The starting design was a 92-residue minibinder that lay against the molecular chaperone DnaK, with its second helix making most of the contacts and its first running alongside. All structures and binding effects here are model predictions, and experiments might show otherwise.

Target sequence: MADSDRVRELLHAEDAATRRLIATLSSDIKDLSAAREGDNSDDEHDPEGSTLAFERSQADTLLRQSEERLIAIAEAEQRLERGTFGICTLCGNPIPEVRLEIRPYAPTCVACAS

Starting binder: DDEILKIIKAIYKLIKALLKAMKKIVESLESAKKKLKKALKKIRKHHHHHHHKAHRLSKIIHFLRRIRRILLQMKNSFEDILDILIFIIESD

Predicted complex (target, then binder):
Amino acid sequence: MADSDRVRELLHAEDAATRRLIATLSSDIKDLSAAREGDNSDDEHDPEGSTLAFERSQADTLLRQSEERLIAIAEAEQRLERGTFGICTLCGNPIPEVRLEIRPYAPTCVACAS
Amino acid sequence: DDEILKIIKAIYKLIKALLKAMKKIVESLESAKKKLKKALKKIRKHHHHHHHKAHRLSKIIHFLRRIRRILLQMKNSFEDILDILIFIIESD
């Protein structure tokens, strides 16, 4: 079983990285909105406008996914405090260590996640 | 059989290494973008003499943001692939 201090460090690092990503994506969305107003104010059939809309949608999706990850990290920290970290919340089996190395916030084993 | 499992484990190691490299590249692109945004802000303080330089720098900043977002999408996909590979490996 992984040492709880080591797990806490993994979750803290993932939290910090996720918060930096949220800040970056929020900045990207702000910059994309500003570029759209500067380049094209009224024509929907602008190829650059269409590209900017796609980029905005991509950034929004990534931002939403990052915000969900931050919530999952907070929930994993709660499981660590309760002593249930590393135990699948659905089936009760241990979550494989290799999965937690990639996704330390994972609440379930790979079988229950599918 | 054992030969297929060895190949799957090799693919797992490759994807994991690529994921690690992508995390580093994403961080480097963000750092480079921040430096270029600071340079752009300085150019704009010199007012009217630098429109072409500011325009080119703005285009480079947009390009870096786009590449970083593509890499982030790929990173998320690689994490999903690793889950599938873990499932296969542990099913044997």
């Amino acid at each position: 079983m992984a040492d709880s201090d080591r797990v806490r460090e993994l979750l803290h690092a993932e939290d910090a990285a996720t918060r930096r990503l949220i800040a970056t994506l929020s900045s990207d969305i702000k910059d994309l909105s500003a570029a759209r107003e500067g380049d094209n104010s009224d024509d929907e059939h602008d190829p650059e406008g269409s590209t900017l809309a796609f980029e905005r949608s991509q950034a929004d999706t990534l931002l939403r996914q990052s915000e969900e990850r931050l919530i999952a990290i907070a929930e994993a920290e709660q499981r660590l405090e309760r002593g249930t970290f590393g135990i699948c919340t659905l089936c009760g089996n241990p979550i494989p260590e290799v999965r937690l190395e990639i996704r330390p916030y994972a609440p379930t084993c790979v079988a229950c996640a599918s | 059989d054992d030969e297929i499992l060895k190949i799957i484990k090799a693919i797992y190691k490759l994807i994991k290494a690529l994921l690690k490299a992508m995390k580093k590249i994403v961080e480097s692109l963000e750092s480079a973008k921040k430096k270029l945004k600071k340079a752009l802000k300085k150019i704009r303080k010199h007012h009217h003499h630098h429109h072409h330089k500011a325009h080119r720098l703005s285009k480079i900043i947009h390009f870096l943001r786009r590449i970083r977002r593509i890499l982030l999408q790929m990173k998320n996909s690689f994490e999903d692939i690793l889950d599938i590979l873990i499932f296969i490996i542990e099913s044997d």

The binder's Arg65, Arg66, Arg68 and Arg69 faced an acidic patch formed by the target's Asp28, Asp31 and Glu55. Next along the helix, binder Leu72 rested against target Leu21 and Leu62. Then the charges reversed, with binder Glu79, Asp80 and Asp83 meeting target arginines, before binder Ile86 and Phe87 reached a nonpolar patch around target Val110. Each step below was compared with the incumbent, the best design up to that point.

## Step 1: Position 79

Leucine in place of Glu79 was predicted to be tolerated, and the incumbent stayed. The glutamate had formed salt bridges with target Arg69 and Arg103, whereas leucine only grazed target Ile102 and Arg103. A repulsive approach between binder Lys75 and target Arg69 also disappeared, perhaps offsetting the loss.

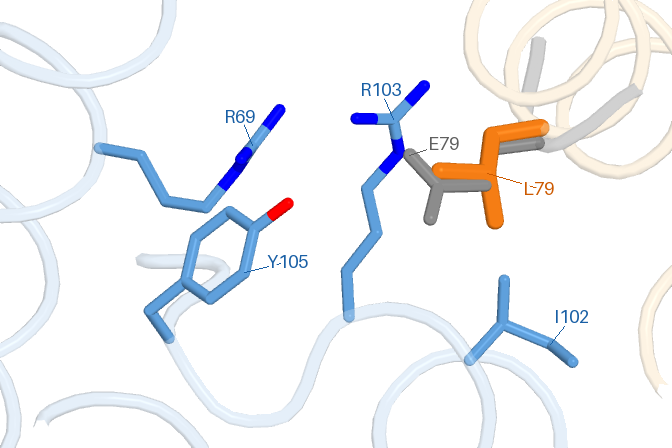
Leucine (orange) in place of Glu79 (gray), with target Arg69, Ile102, Arg103 and Tyr105 in blue. These views use one predicted model apiece and draw its polar contacts as dashes; the description keeps to bonds found in a majority of the models.

## Step 2: Position 80

Glutamine in place of Asp80 left predicted affinity about the same and was not kept. The salt bridge to target Arg103 dwindled to a glancing contact, suggesting that this charge pair was dispensable.

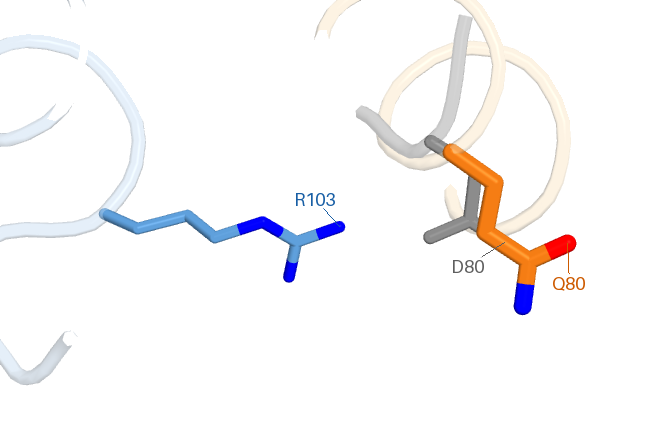
Glutamine in place of Asp80, beside target Arg103.

## Step 3: Position 16

Arginine in place of Lys16 was predicted to make little difference to binding, so lysine remained. Either cation paired with target Glu101, and arginine's additional surface contact with it brought no evident benefit.

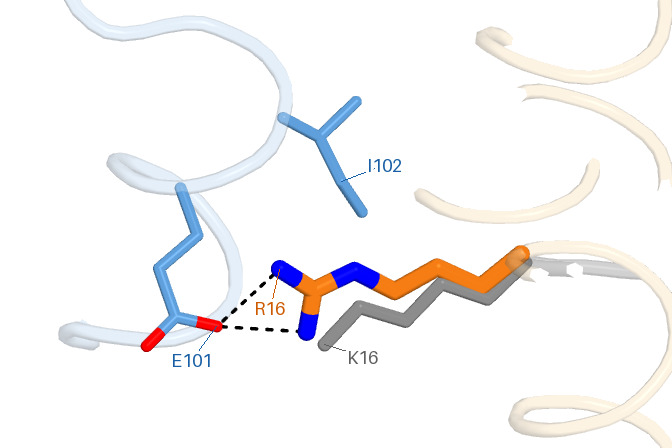
Arginine in place of Lys16, near target Glu101 and Ile102.

## Step 4: Positions 72 and 73

Tyrosine in place of Leu72, with glycine in place of Gln73, was predicted to be tolerated, but neither was adopted. Tyrosine still covered target Leu21 and Leu62, while glycine gave up the hydrogen bond to target Gln58. Elsewhere, binder Lys33 lost its salt bridge to target Asp28, and binder Asn76 gained a hydrogen bond to target Arg69. Gains and losses may have cancelled.

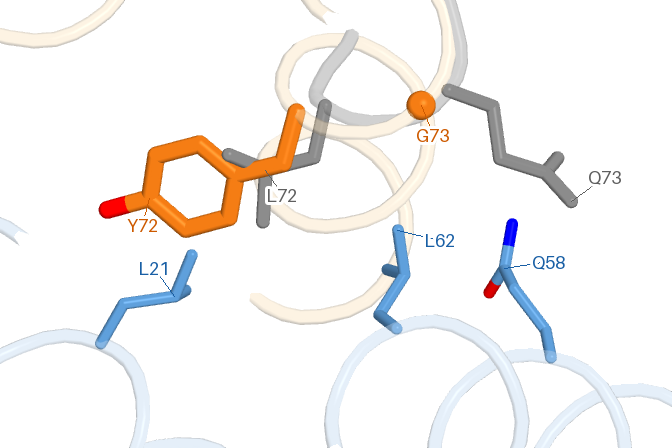
Tyrosine in place of Leu72 and glycine in place of Gln73, with target Leu21, Gln58 and Leu62.

## Step 5: Positions 65 and 70

Asparagine in place of both Arg65 and Ile70 was predicted to improve binding, and this design became the incumbent. Position 65 surrendered its salt bridges to target Asp28 and Asp31, while position 70 went from brushing target Gln58 to hydrogen bonding with it. The new bond may have helped, as may thinning a crowded cluster of binder arginines, but neither swap was tested alone.

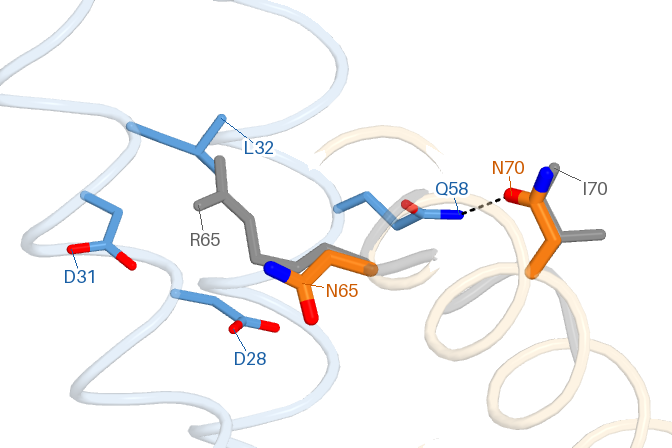
Asparagine in place of Arg65 and Ile70, with target Asp28, Asp31 and Gln58.

## Step 6: Position 30

With glutamine in place of Glu30, predicted affinity increased, and the swap was carried forward. Glutamine stayed against target Thr24, though without glutamate's hydrogen bond. Around it, binder Glu27 gained a salt bridge to target Arg20, binder Lys33 bonded to the backbone of target Thr24, and binder Leu72 reached target Leu25. Removing the charge while keeping the length probably let the first helix settle better.

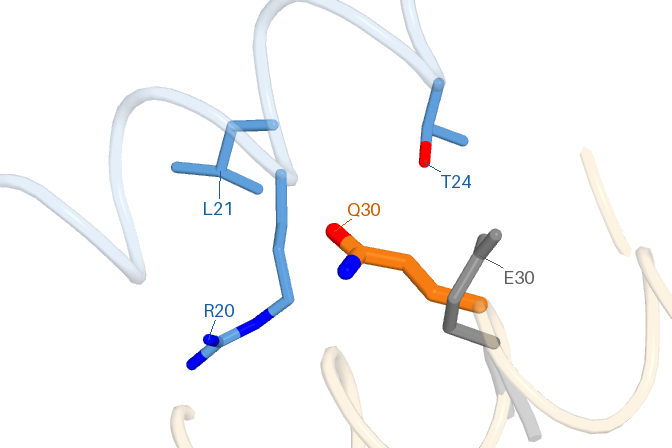
Glutamine in place of Glu30, with target Arg20, Leu21 and Thr24.

## Step 7: Positions 65 and 86

Glutamine in place of Asn65, with valine in place of Ile86, was predicted to impair binding, and both were dropped. The glutamine reached target Asp28 and hydrogen bonded to target Asp31. The smaller valine kept hold of target Val98 but lost target Arg99 and Val110. That lost packing is a plausible cause, although the first helix also shed hydrogen bonds and the swaps were not separated.

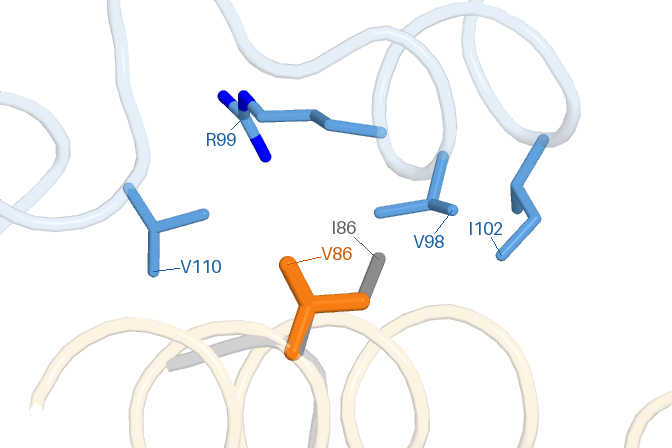
Valine in place of Ile86, with target Val98, Arg99, Ile102 and Val110.

## Step 8: Position 87

Tyrosine in place of Phe87 was predicted to be neutral for binding, and phenylalanine stayed. Either ring lay across target Val110 and Ala111, and the added hydroxyl found no new partner.

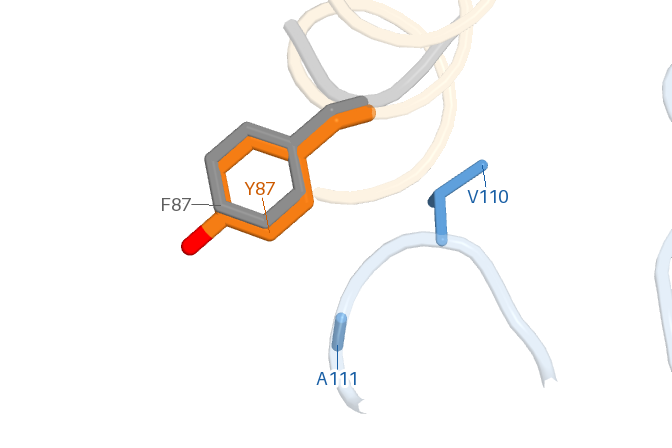
Tyrosine in place of Phe87, beside target Val110 and Ala111.

## Step 9: Position 30

With aspartate in place of Gln30, the design was predicted to bind more weakly and was set aside. The shorter side chain no longer held target Thr24. Binder Glu27 parted from target Arg20, and binder Lys33 from target Thr24 and Asp28. Aspartate both restored the negative charge and shortened the reach, which may have unsettled this stretch of helix.

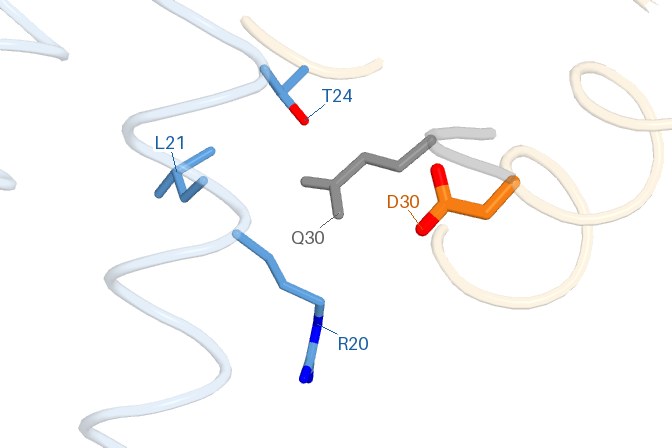
Aspartate in place of Gln30, with target Arg20, Leu21 and Thr24.

## Step 10: Positions 80 and 90

Asparagine in place of Asp80, with threonine in place of Glu90, left predicted affinity essentially unchanged, and the incumbent stood. A hydrogen bond replaced the salt bridge to target Arg103, and threonine leaned on target Pro96 as glutamate had. Neither position appeared to need its charge.

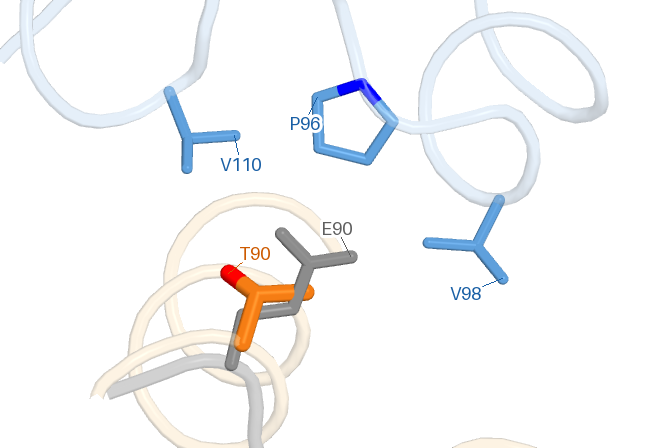
Threonine in place of Glu90, with target Pro96, Val98 and Val110.

## Step 11: Positions 69 and 87

Lysine in place of the binder's Arg69, with leucine in place of Phe87, was predicted to be damaging, so neither was kept. Arginine's broad guanidinium had spanned target Asp28 and Glu55. Lysine retained the Glu55 bridge but lost target Asp28 and Leu25. Leucine, meanwhile, touched target Val110 without covering Ala111. Either reduction in coverage could have been responsible.

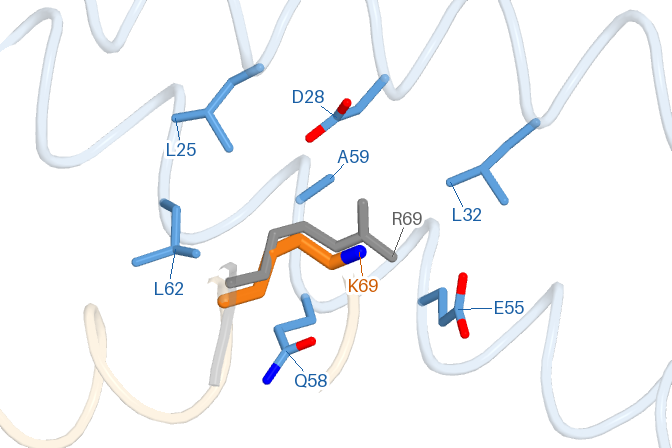
Lysine in place of binder Arg69, with target Leu25, Asp28, Glu55, Gln58 and Leu62.

## Step 12: Positions 72 and 90

With lysine in place of Leu72 and aspartate in place of Glu90, predicted affinity decreased, and the incumbent held. Lysine lost target Leu25 and brought a positive charge onto target Leu21 and Leu62, close to target Arg69. Aspartate scarcely reached target Pro96. A cation among leucines and beside an arginine seems the likelier problem, though its effect was not isolated.

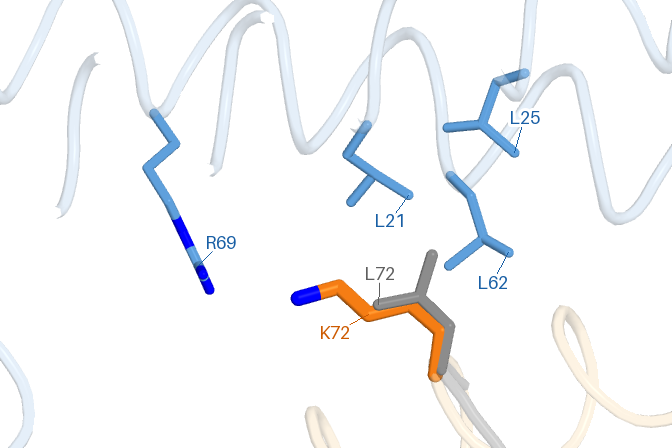
Lysine in place of Leu72, with target Leu21, Leu25, Leu62 and Arg69.

## Step 13: Position 62

Asparagine in place of His62 was predicted to be tolerated but was not retained. Histidine had rested against target Glu55 and hydrogen bonded to it, whereas asparagine made no lasting contact. The interaction was presumably peripheral, with binder Arg69 already engaging that glutamate.

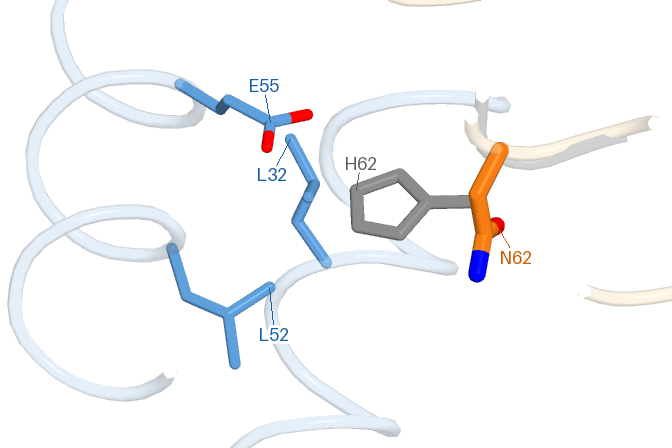
Asparagine in place of His62, with target Leu32, Leu52 and Glu55.

## Step 14: Positions 30 and 90

Asparagine in place of Gln30, with arginine in place of Glu90, was predicted to impair binding, and both were discarded. Arginine preserved the contact with target Pro96. Asparagine, like aspartate earlier, fell away from target Thr24, and binder Glu27 again lost target Arg20. The resemblance suggests that length mattered at position 30 even without a charge, although the arginine may have contributed.

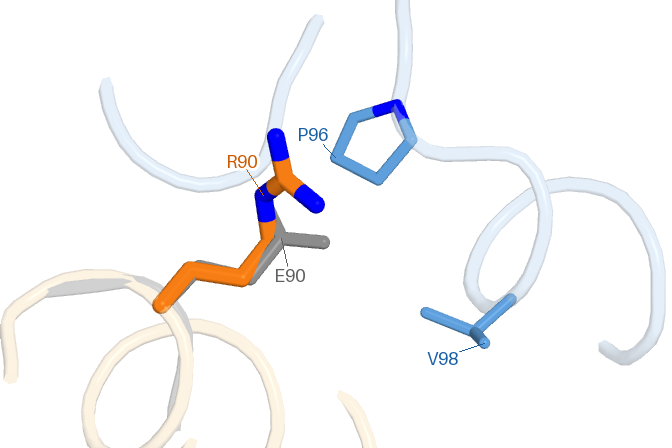
Arginine in place of Glu90, near target Pro96 and Val98.

## Step 15: Positions 75 and 79

Aspartate in place of Lys75, with tyrosine in place of Glu79, was predicted to leave binding much as it was, so the incumbent remained. The repulsion between binder Lys75 and target Arg69 vanished, and tyrosine lay against target Ile102 and Arg103. The salt bridges from binder Glu79 and Asp80 were lost, possibly making this an even trade.

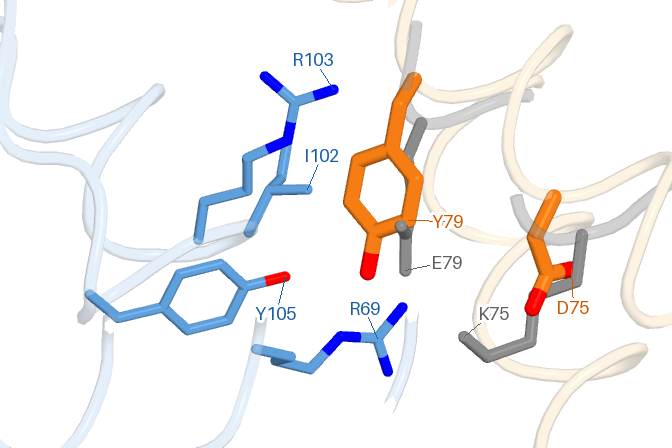
Tyrosine in place of Glu79 and aspartate in place of Lys75, with target Arg69, Ile102 and Arg103.

## Step 16: Positions 27 and 68

With glutamine in place of Glu27 and lysine in place of Arg68, the design was predicted to bind more weakly and went no further. Neutralizing position 27 removed the salt bridge to target Arg20. Lysine still paired with target Asp28 but lacked arginine's contact with target Thr24. Either loss, or both, could account for the result.

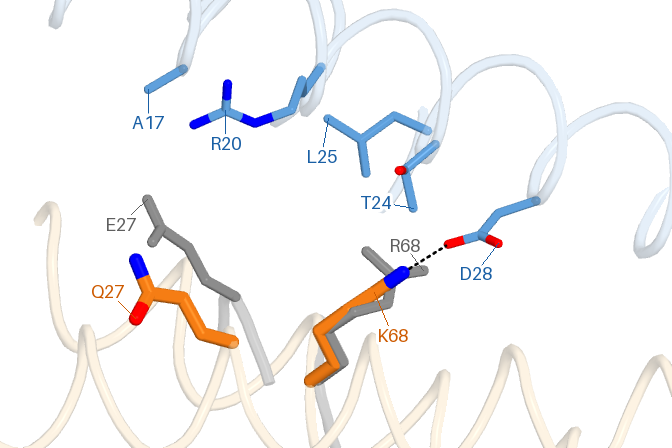
Lysine in place of Arg68 and glutamine in place of Glu27, with target Arg20, Thr24 and Asp28.

## Step 17: Position 73

Leucine in place of Gln73 was predicted to be damaging, and glutamine stayed. Leucine nestled against target Gln58 and Leu62 but could not hydrogen bond to Gln58. Glycine had also lacked that bond in the tolerated pair of step 4, so its loss is an incomplete explanation. Leucine's branched bulk may have shifted the binder, since its Glu27, Lys33 and Lys37 all lost polar contacts.

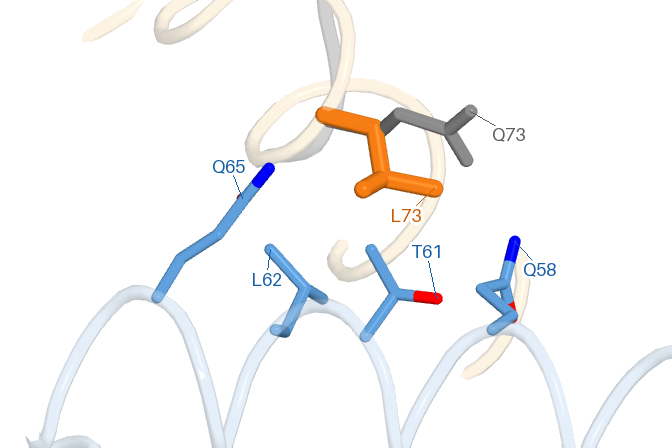
Leucine in place of Gln73, with target Gln58, Thr61, Leu62 and Gln65.

## Step 18: Position 19

Phenylalanine in place of Leu19 was predicted to be advantageous and joined the incumbent. Leucine had only skimmed target Ile102, whereas the larger ring settled against it, probably burying more nonpolar surface. Binder Gln30 also gained contact with target Leu21, and binder Asn76 hydrogen bonded to target Arg69.

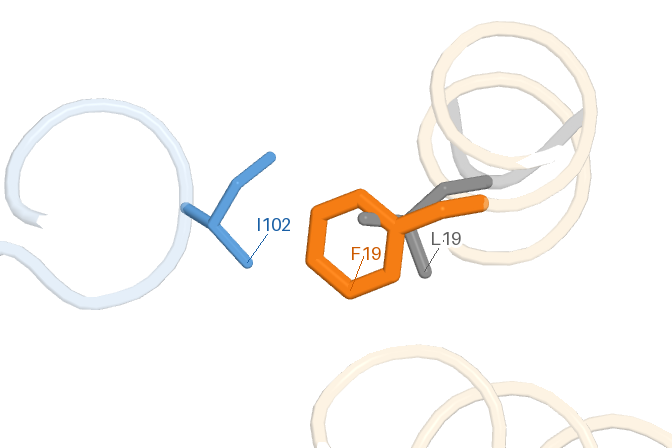
Phenylalanine in place of Leu19, beside target Ile102.

## Step 19: Position 33

Isoleucine in place of Lys33 left predicted affinity about level and was not adopted. Lysine had hydrogen bonded to target Ser27 and the backbone of target Thr24, and had paired with target Asp28. Isoleucine made no persistent contact. The contacts do not explain why this cost so little, and the result cautions against blaming earlier setbacks on that backbone bond.

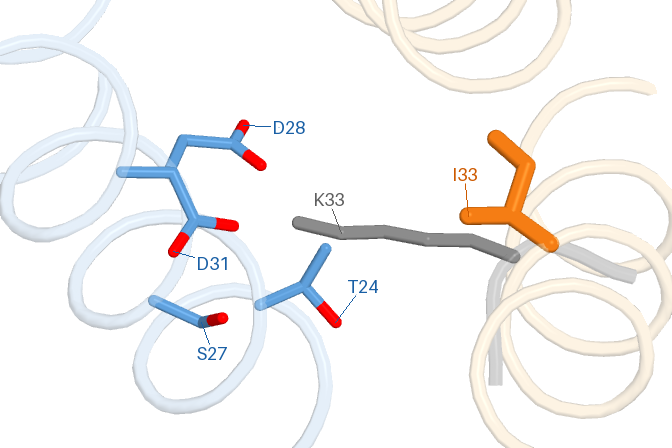
Isoleucine in place of Lys33, with target Thr24, Ser27, Asp28 and Asp31.

## The resulting design

The best design overall came from step 18: DDEILKIIKAIYKLIKALFKAMKKIVESLQSAKKKLKKALKKIRKHHHHHHHKAHRLSKIIHFLNRIRRNLLQMKNSFEDILDILIFIIESD

It carried phenylalanine in place of Leu19, glutamine in place of Glu30, and asparagine in place of both Arg65 and Ile70. It was predicted to bind far more tightly than the starting design, and its interface was modelled with confidence.

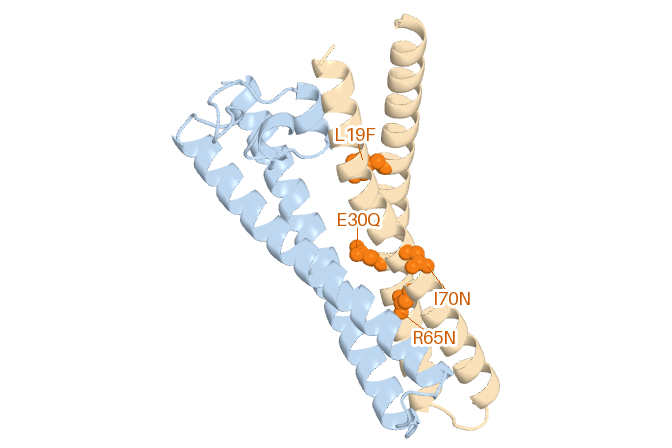
The final complex, with the target in pale blue, the binder in pale orange and the side chains that differ from the start as orange spheres.

## What this target wants from a binder

On the binder's first helix, the predictions favored a large nonpolar ring at position 19 against target Ile102, and a long, neutral amide at 30 against target Thr24. They also pointed to an acid at 27, whose bridge to target Arg20 vanished in most designs predicted to bind more weakly, although that position was never changed alone.

On the second helix, they favored glutamine over leucine at 73. Paired swaps gave less certain support for asparagine at 65 and 70, arginine at 68 and 69 facing the acidic patch, an uncharged, largely nonpolar side chain at 72, isoleucine at 86 and an aromatic ring at 87.

The predictions argued against short or acidic side chains at binder position 30 and, more tentatively, against a positive charge at 72 or smaller side chains at 86 and 87. Binder positions 16, 33, 62, 75, 79 and 80 accepted the changes tried, several despite losing salt bridges. Overall, the predictions favored side chains with the reach and shape to meet this surface, and many of the charge pairs appeared expendable.